# Reshaping a nanobody against a HEAT repeat protein

A lone cysteine sits on one of the helices of our target, a HEAT repeat domain-containing protein from Micromonospora. The binder was a 125-residue nanobody, and a script chose its substitutions, each round building on the best design so far.

Target sequence: MDEAVRGLTSPHVVIRSHATCVLGDRRLGATVAWRVLPLLGQAVERDEDGTVRRLAILSLLSWQKDSRRYATVVRGALNDPAREVRETAAYWLREQDTDPPA

Starting nanobody: DVQLVESGGGLVQPGGSLRLSCAASGRPIGIYDMGWFRQAPGKAREFVVAISRSGTTYDAVSLEGRFTISRDNAKNTVYLQINSLRPEDTAVYYCASLLGLFEDPSYAELFAQYWGQGTLVTVSS

Folding the sequences together gives this model.
């Protein structure tokens, strides 16, 4: 995990992308969600590359209900300049609307 | 979560053809890039082919275009057409959902999120 967190600031898109995917792995465990989810939210809002922004949304999706509080961040991504980011954001939001209540 | 189930493997003769299927459930595959990998006995798993969300395909250069991937998002299914089969194609073939594809397809396995159980293809000598 610590190496993935360091990878989020790499100058190389492929390294940031891989770091983002590692942080979407639920095998990290729910106890680290408090650290991981803000980093994914930041990637959605701030990463300069649309691939990383899209992957951050998919990684949030992998955290399921734990990521619900990031709906405002993902809704902002509906206006992202990259089509792939907009499409992924729309899918994420539809999943929140169709999930049965807990 | 996405469940992936491969089918269509079996015993074939050299020079033959085979079509593998990968049925997905849990989520629509339209949000994923999709790929096929294989693992021969005693070898590391290797990339075969992938297809992006937009339908762009990427293959391993060493396979000489003999492997063709396609997707049917309405059926939530991915296919692998294997032509001109050789004994060295004997392997367990795995379908995977990919979080992304990059210009160098050798990164594809690093981005694989969900894997099928595999289907065995045996090419008799």
């Amino acid at each position: 995990m610590d190496e993935a967190v360091r990878g989020l600031t790499s100058p190389h898109v492929v390294i940031r992308s891989h770091a983002t995917c590692v942080l979407g792995d639920r095998r990290l465990g729910a106890t680290v969600a408090w650290r991981v989810l803000p980093l994914l939210g930041q990637a959605v809002e701030r990463d300069e590359d649309g691939t990383v922004r899209r992957l951050a949304i998919l990684s949030l999706l992998s955290w399921q209900k734990d990521s619900r509080r990031y709906a405002t961040v993902v809704r902002g991504a509906l206006n992202d300049p990259a089509r792939e980011v907009r499409e992924t954001a729309a899918y994420w939001l539809r999943e929140q609307d169709t999930d049965p209540p807990a | 979560d996405v469940q992936l189930v491969e089918s269509g493997g079996g015993l074939v003769q050299p020079g033959g053809s085979l079509r593998l299927s990968c049925a997905a459930s849990g989520r629509p595959i339209g949000i994923y890039d999709m790929g096929w990998f294989r693992q021969a006995p005693g070898k590391a798993r290797e990339f075969v082919v992938a297809i992006s969300r937009s339908g762009t395909t990427y293959d391993a250069v060493s396979l000489e275009g003999r492997f063709t991937i396609s997707r049917d998002n309405a059926k939530n299914t991915v296919y692998l057409q294997i032509n001109s089969l050789r004994p060295e194609d004997t392997a367990v073939y795995y379908c995977a959902s990919l979080l992304g594809l990059f210009e160098d397809p050798s990164y594809a396995e690093l981005f694989a999120q969900y894997w099928g159980q595999g289907t065995l293809v045996t090419v008799s000598s």

Residues are numbered sequentially along each chain, not by an antibody scheme. Every structure and binding effect here is a computed best guess, and none was measured.

## Round 1: L99P

Predicted binding after L99P was worse than that of the starting design. In the binder's CDR3 loop, L99 had rested against target C21 and L58 and made a backbone hydrogen bond to target R54. The variant could not be placed reliably, perhaps because proline shortened the side chain's reach and constrained the backbone.

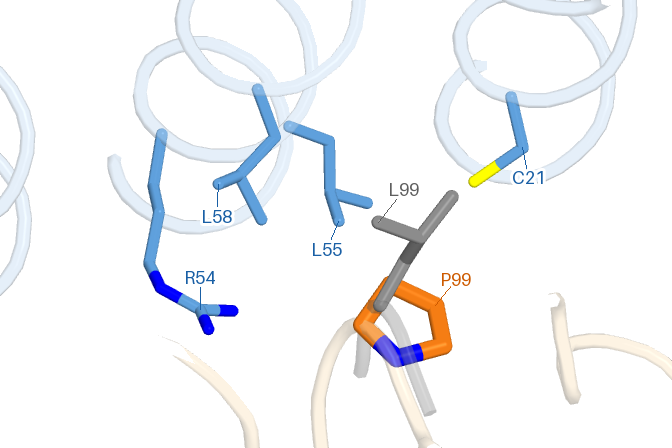
L99P near target C21, R54, L55 and L58, with the old side chain gray, the new one orange and target residues blue. Only one of the repeated predictions is pictured each time, with dashes for its possible hydrogen bonds; the description keeps to bonds found in a majority of the models.

## Round 2: Y32F/D33N

With Y32F/D33N, the nanobody was expected to bind far worse. In CDR1, Y32 had only grazed target R54, and D33 had no stable partner. Removing a hydroxyl and a negative charge left no trustworthy pose, which those sparse contacts did not explain.

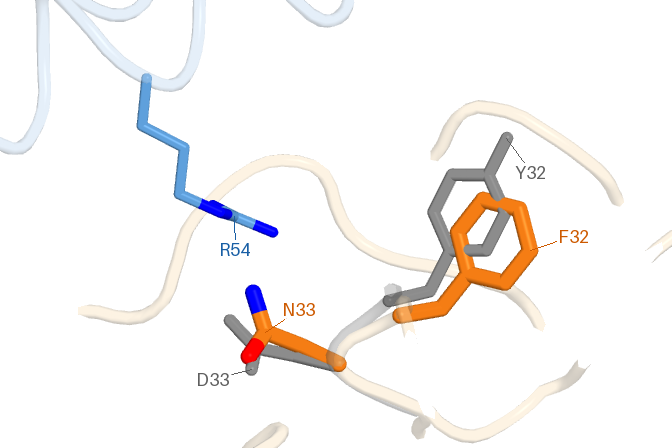
Y32F/D33N laid onto the earlier pose, beside target R54.

## Round 3: L99V

The modelled effect of L99V was reduced binding, and the variant's position was uncertain. Valine is hydrophobic but shorter than leucine, so it may have struggled to span target C21 and L58. The starting design stayed in place.

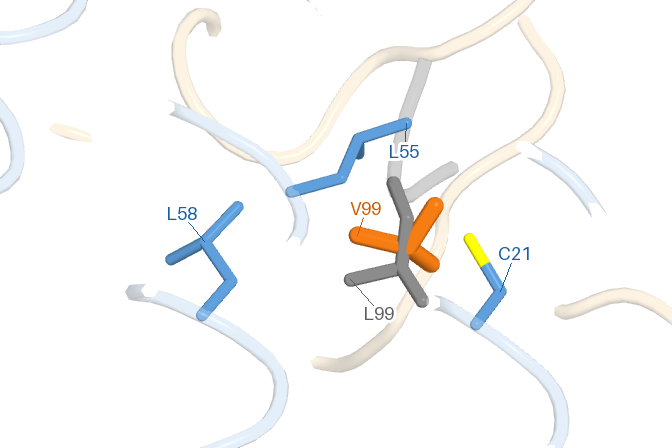
L99V with target C21, L55 and L58.

## Round 4: P28W

Computed binding after P28W was better, making this the best design so far. In CDR1, P28 had leaned on target Y91. Tryptophan kept that contact and added a backbone hydrogen bond to the same residue, plausibly helped by the removal of proline's ring. Nearby, binder R27 gained a hydrogen bond to the backbone of target L61, and binder I31 met target L58.

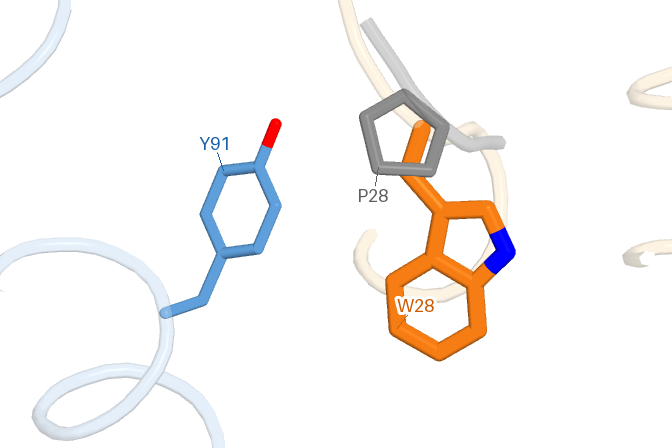
P28W beside target Y91.

## Round 5: Y32W/R53Y/L99R

Once Y32W/R53Y/L99R was made, the nanobody was predicted to bind far better, and all three substitutions were kept. Where Y32 had merely brushed target R54, W32 lay against target L58, L61 and Y91 and hydrogen-bonded to that tyrosine. In CDR2, R53 had formed a salt bridge with target E84 but sat near the like charge of target R54. Neutral Y53 touched both. R99 kept leucine's contact with target L58, gave up the bond to R54, and reached target G24 and the backbone of C21, where it made a hydrogen bond.

The pose shifted too: binder R27 moved from target L61 to Y91 and E95, and binder D1 from target R26 to E95. Fuller packing and relief of repulsion may both have helped, but no single substitution could take the credit.

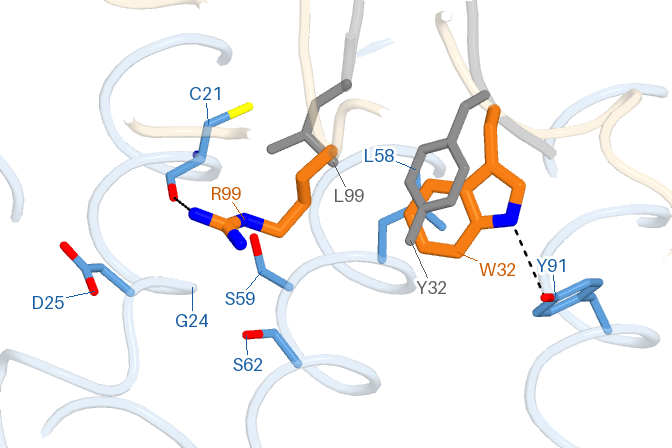
L99R and Y32W with target C21, G24, L58 and Y91.

## Round 6: F102I/Y107N

F102I/Y107N lowered predicted binding relative to the best design so far. In CDR3, F102 had covered target S17, H18 and C21, and isoleucine lost S17. N107 lost the tyrosine's contact with target H18. Although binder E103 picked up target V14, this helix seemed to prefer broad rings.

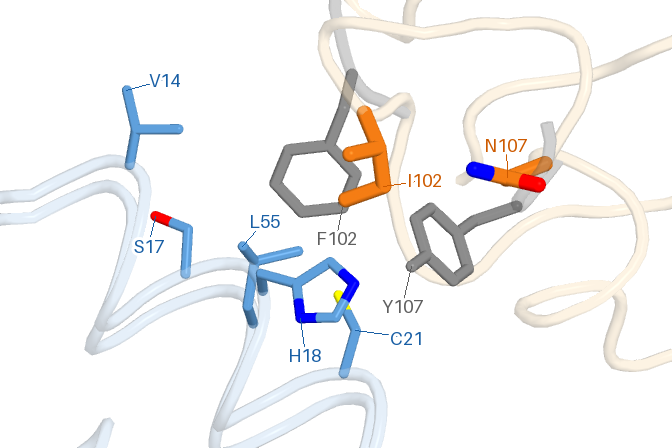
F102I/Y107N with target V14, S17, H18 and C21.

## Round 7: R99L/G100L/Y107L

Modelled binding after R99L/G100L/Y107L was far worse, with no dependable pose. The binder lost the arginine that bonded to target C21 and the ring that met target H18. It also gained bulk where G100 had skimmed target C21 and L55. Any of these could have contributed.

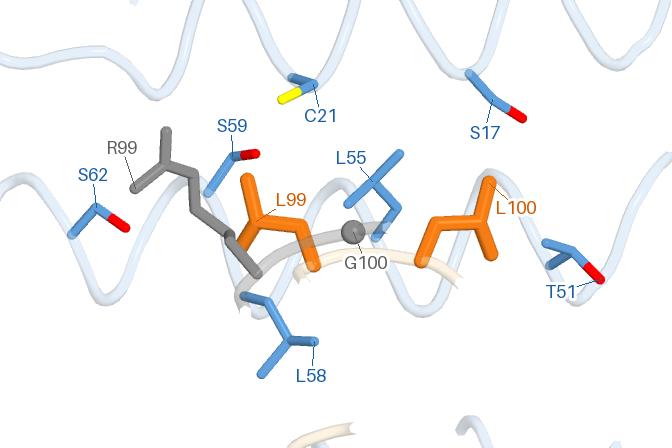
R99L and G100L with target C21, T51, L55 and L58.

## Round 8: F111M

With F111M alone, the nanobody was expected to bind far worse. The CDR3 phenylalanine had spanned target H18, C21 and V22, whereas methionine reached only C21. Both side chains are hydrophobic, so the ring's flat, rigid shape probably mattered.

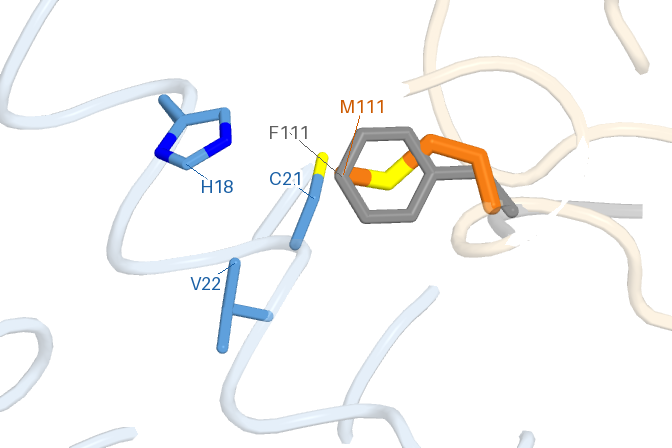
F111M with target H18, C21 and V22.

## Round 9: W32Y/R99K/G100L

The computed effect of W32Y/R99K/G100L was a large drop in binding. Y32 made only glancing contact with target R54 and L61, in place of tryptophan's broad packing and hydrogen bond. K99 left target C21 for hydrogen bonds to target R54, S59 and S62, while L100 met target T51. The pose moved, and binder D1 and R27 lost target E95. The new contacts apparently did not repay those losses.

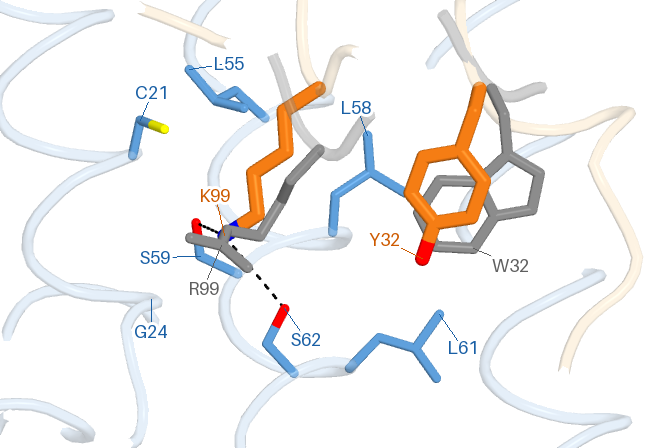
R99K and W32Y with target C21, L58, S59, L61 and S62.

## Round 10: W28P/Y107W

Predicted binding after W28P/Y107W was better, and this became the best design so far. W107 kept tyrosine's packing against target H18 and added a hydrogen bond to it, a plausible source of the gain, though it was not tested alone. By this point binder W28 only grazed target Y91, so restoring proline, which lightly touched target Y91 and R94, may have cost little. A residue's value can change when the pose does.

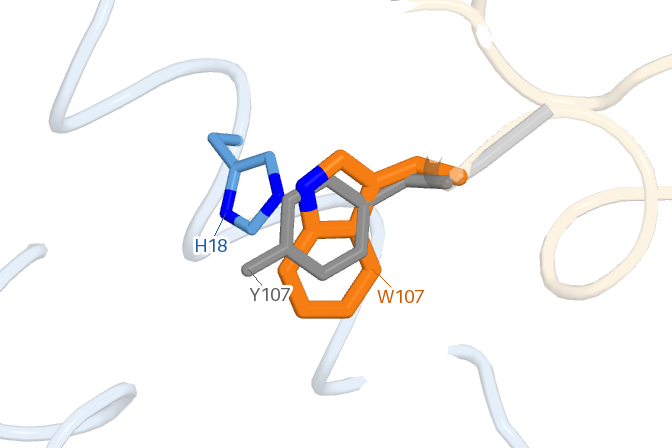
Y107W beside target H18.

## Round 11: R27P/R99K/Y114V

With R27P/R99K/Y114V, the nanobody was modelled to bind far worse. P27 still touched target Y91 and E95 but lacked arginine's salt bridge to E95 and hydrogen bond to the R94 backbone. K99 bonded to the backbones of target C21 and G24, and binder position 114 had no lasting contact either way. Binder W107 also lost its bond to target H18, and binder Q113 left target S62. Losing R27 was a reasonable suspect, but not a proven one.

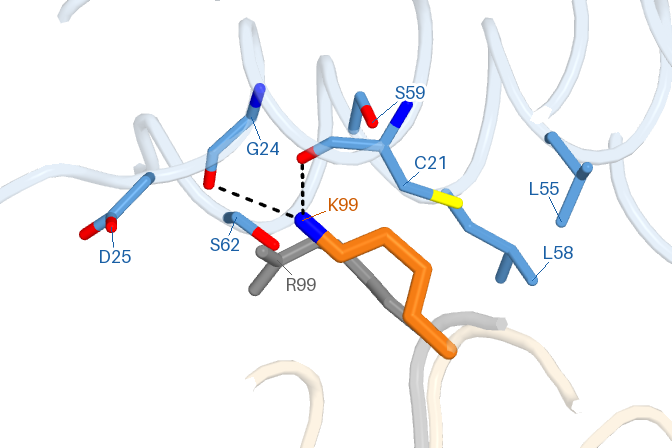
R99K with target C21, G24, L58 and S59.

## Round 12: F102Y/Y114F

F102Y/Y114F sharply reduced predicted binding. Y102 retained the contacts with target S17, H18 and C21 and added a hydrogen bond to H18. However, binder W107 lost its own bond to that histidine, and binder R99 slipped off target L58. The new hydroxyl may have competed with W107, although an indirect effect of F114, which made no stable contact, remained possible.

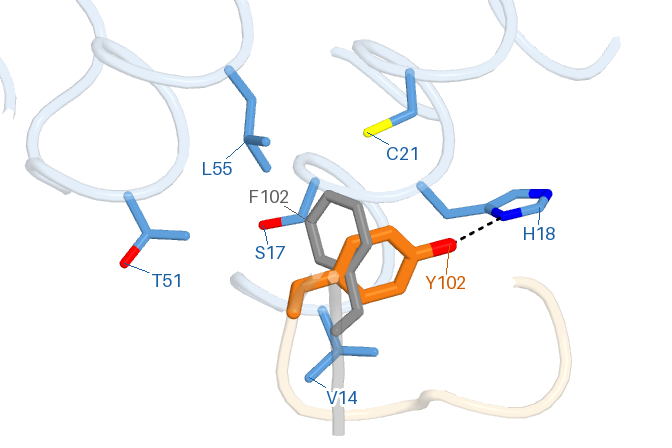
F102Y with target S17, H18 and C21, the old binder laid onto the new pose.

## Round 13: R99L

Computed binding after R99L was far worse than that of the best design so far, and no convincing pose emerged. This round isolated the arginine. Leucine could supply hydrophobic surface for target L58, but it lacked the long, polar-tipped side chain that presumably secured the backbone of target C21.

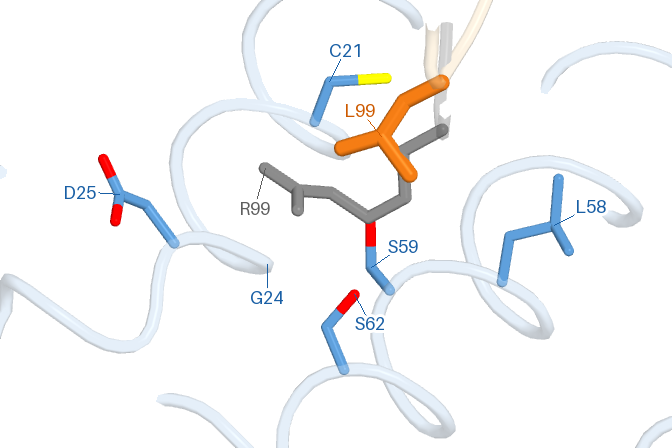
R99L with target C21, G24, D25 and L58.

## Round 14: R27Y/I31K/Y53F

Given R27Y/I31K/Y53F, the nanobody was expected to bind far worse, and its placement was unresolved. The substitutions removed the charge paired with target E95 and the hydroxyl from the ring against target R54 and E84. They also put a charge where I31 had nestled against target E87 and Y91. Their effects could not be separated.

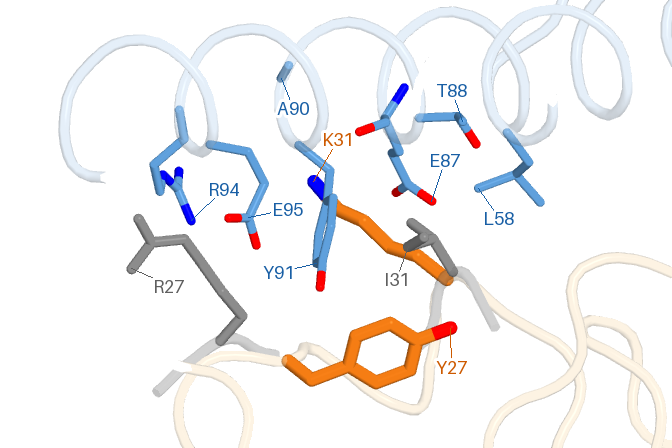
I31K and R27Y laid onto the earlier pose, with target E87, Y91, R94 and E95.

## Round 15: I31F/W32L/F102S

The modelled effect of I31F/W32L/F102S was a steep loss of binding, with no reliable pose. Phenylalanine may have crowded the space beside target E87 and Y91. Leucine could not reproduce W32's side-chain hydrogen bonding, and serine offered little to replace F102's ring against target S17, H18 and C21.

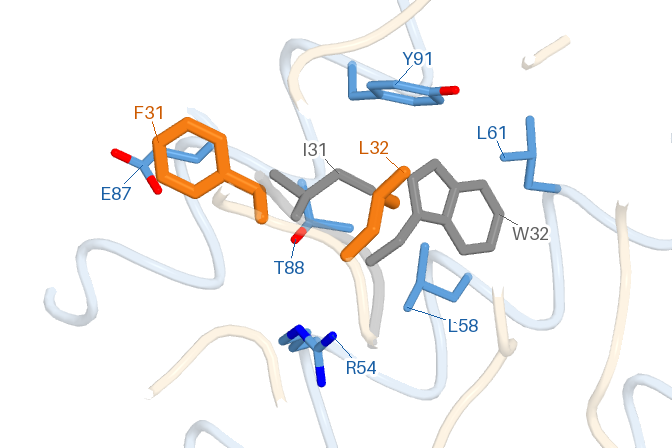
I31F and W32L laid onto the earlier pose, with target L58, L61, E87 and Y91.

## Round 16: I31A/Q113R

Predicted binding after I31A/Q113R was far worse, again without a settled pose. Alanine removed most of the side chain that had met target E87 and Y91. In CDR3, arginine added length and charge where Q113 had touched target S62. Either could have been responsible.

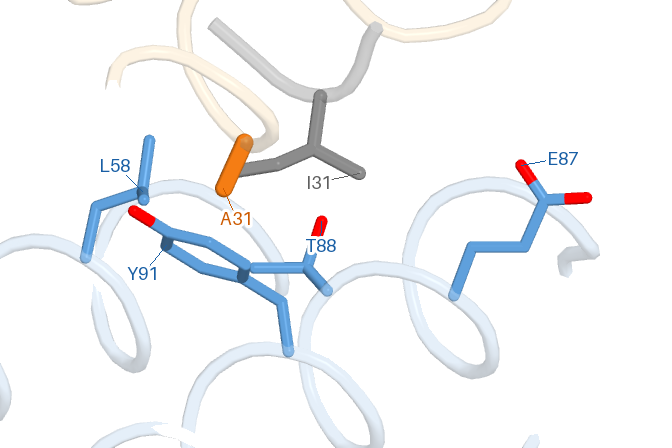
I31A with target L58, E87, T88 and Y91.

## What this target wants from a binder

The best design overall came from round 10 and carried Y32W/R53Y/L99R/Y107W, with position 28 back at proline. It was predicted to bind far better than the start, through a confidently modelled interface.

Final nanobody: DVQLVESGGGLVQPGGSLRLSCAASGRPIGIWDMGWFRQAPGKAREFVVAISYSGTTYDAVSLEGRFTISRDNAKNTVYLQINSLRPEDTAVYYCASLRGLFEDPSWAELFAQYWGQGTLVTVSS

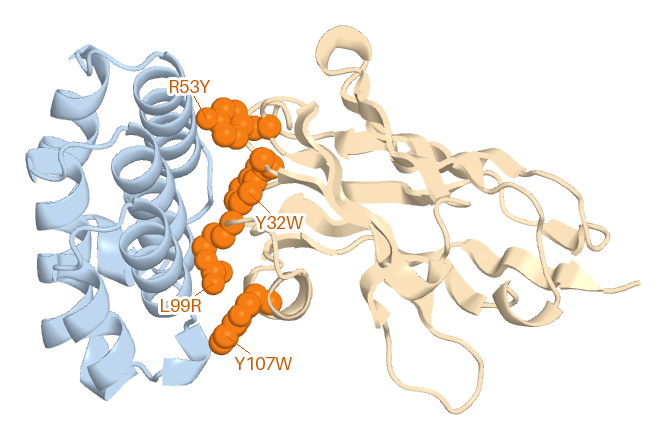
The final complex, with the target pale blue, the binder pale orange and side chains that differ from the start as orange spheres.

Around target H18 and C21, the predictions favored aromatic CDR3 residues: phenylalanine at 102 and 111, and tryptophan at 107. They also favored arginine at binder position 99, reaching the target's C21 backbone. R99 and F111 had the clearest support, since each was replaced on its own.

Around target L58, L61 and Y91, the favored binder offered a large W32 beside a branched, hydrophobic I31. Binder R27 paired with target E95, and binder D33 with target R54, while neutral Y53 lay alongside. These preferences rested on combined substitutions and were less certain.

The predictions argued against shortening residue 99, trading interface rings for smaller or more flexible side chains, and probably placing a positive charge beside target R54. They also cautioned against adding a hydrogen bond at the expense of existing contacts.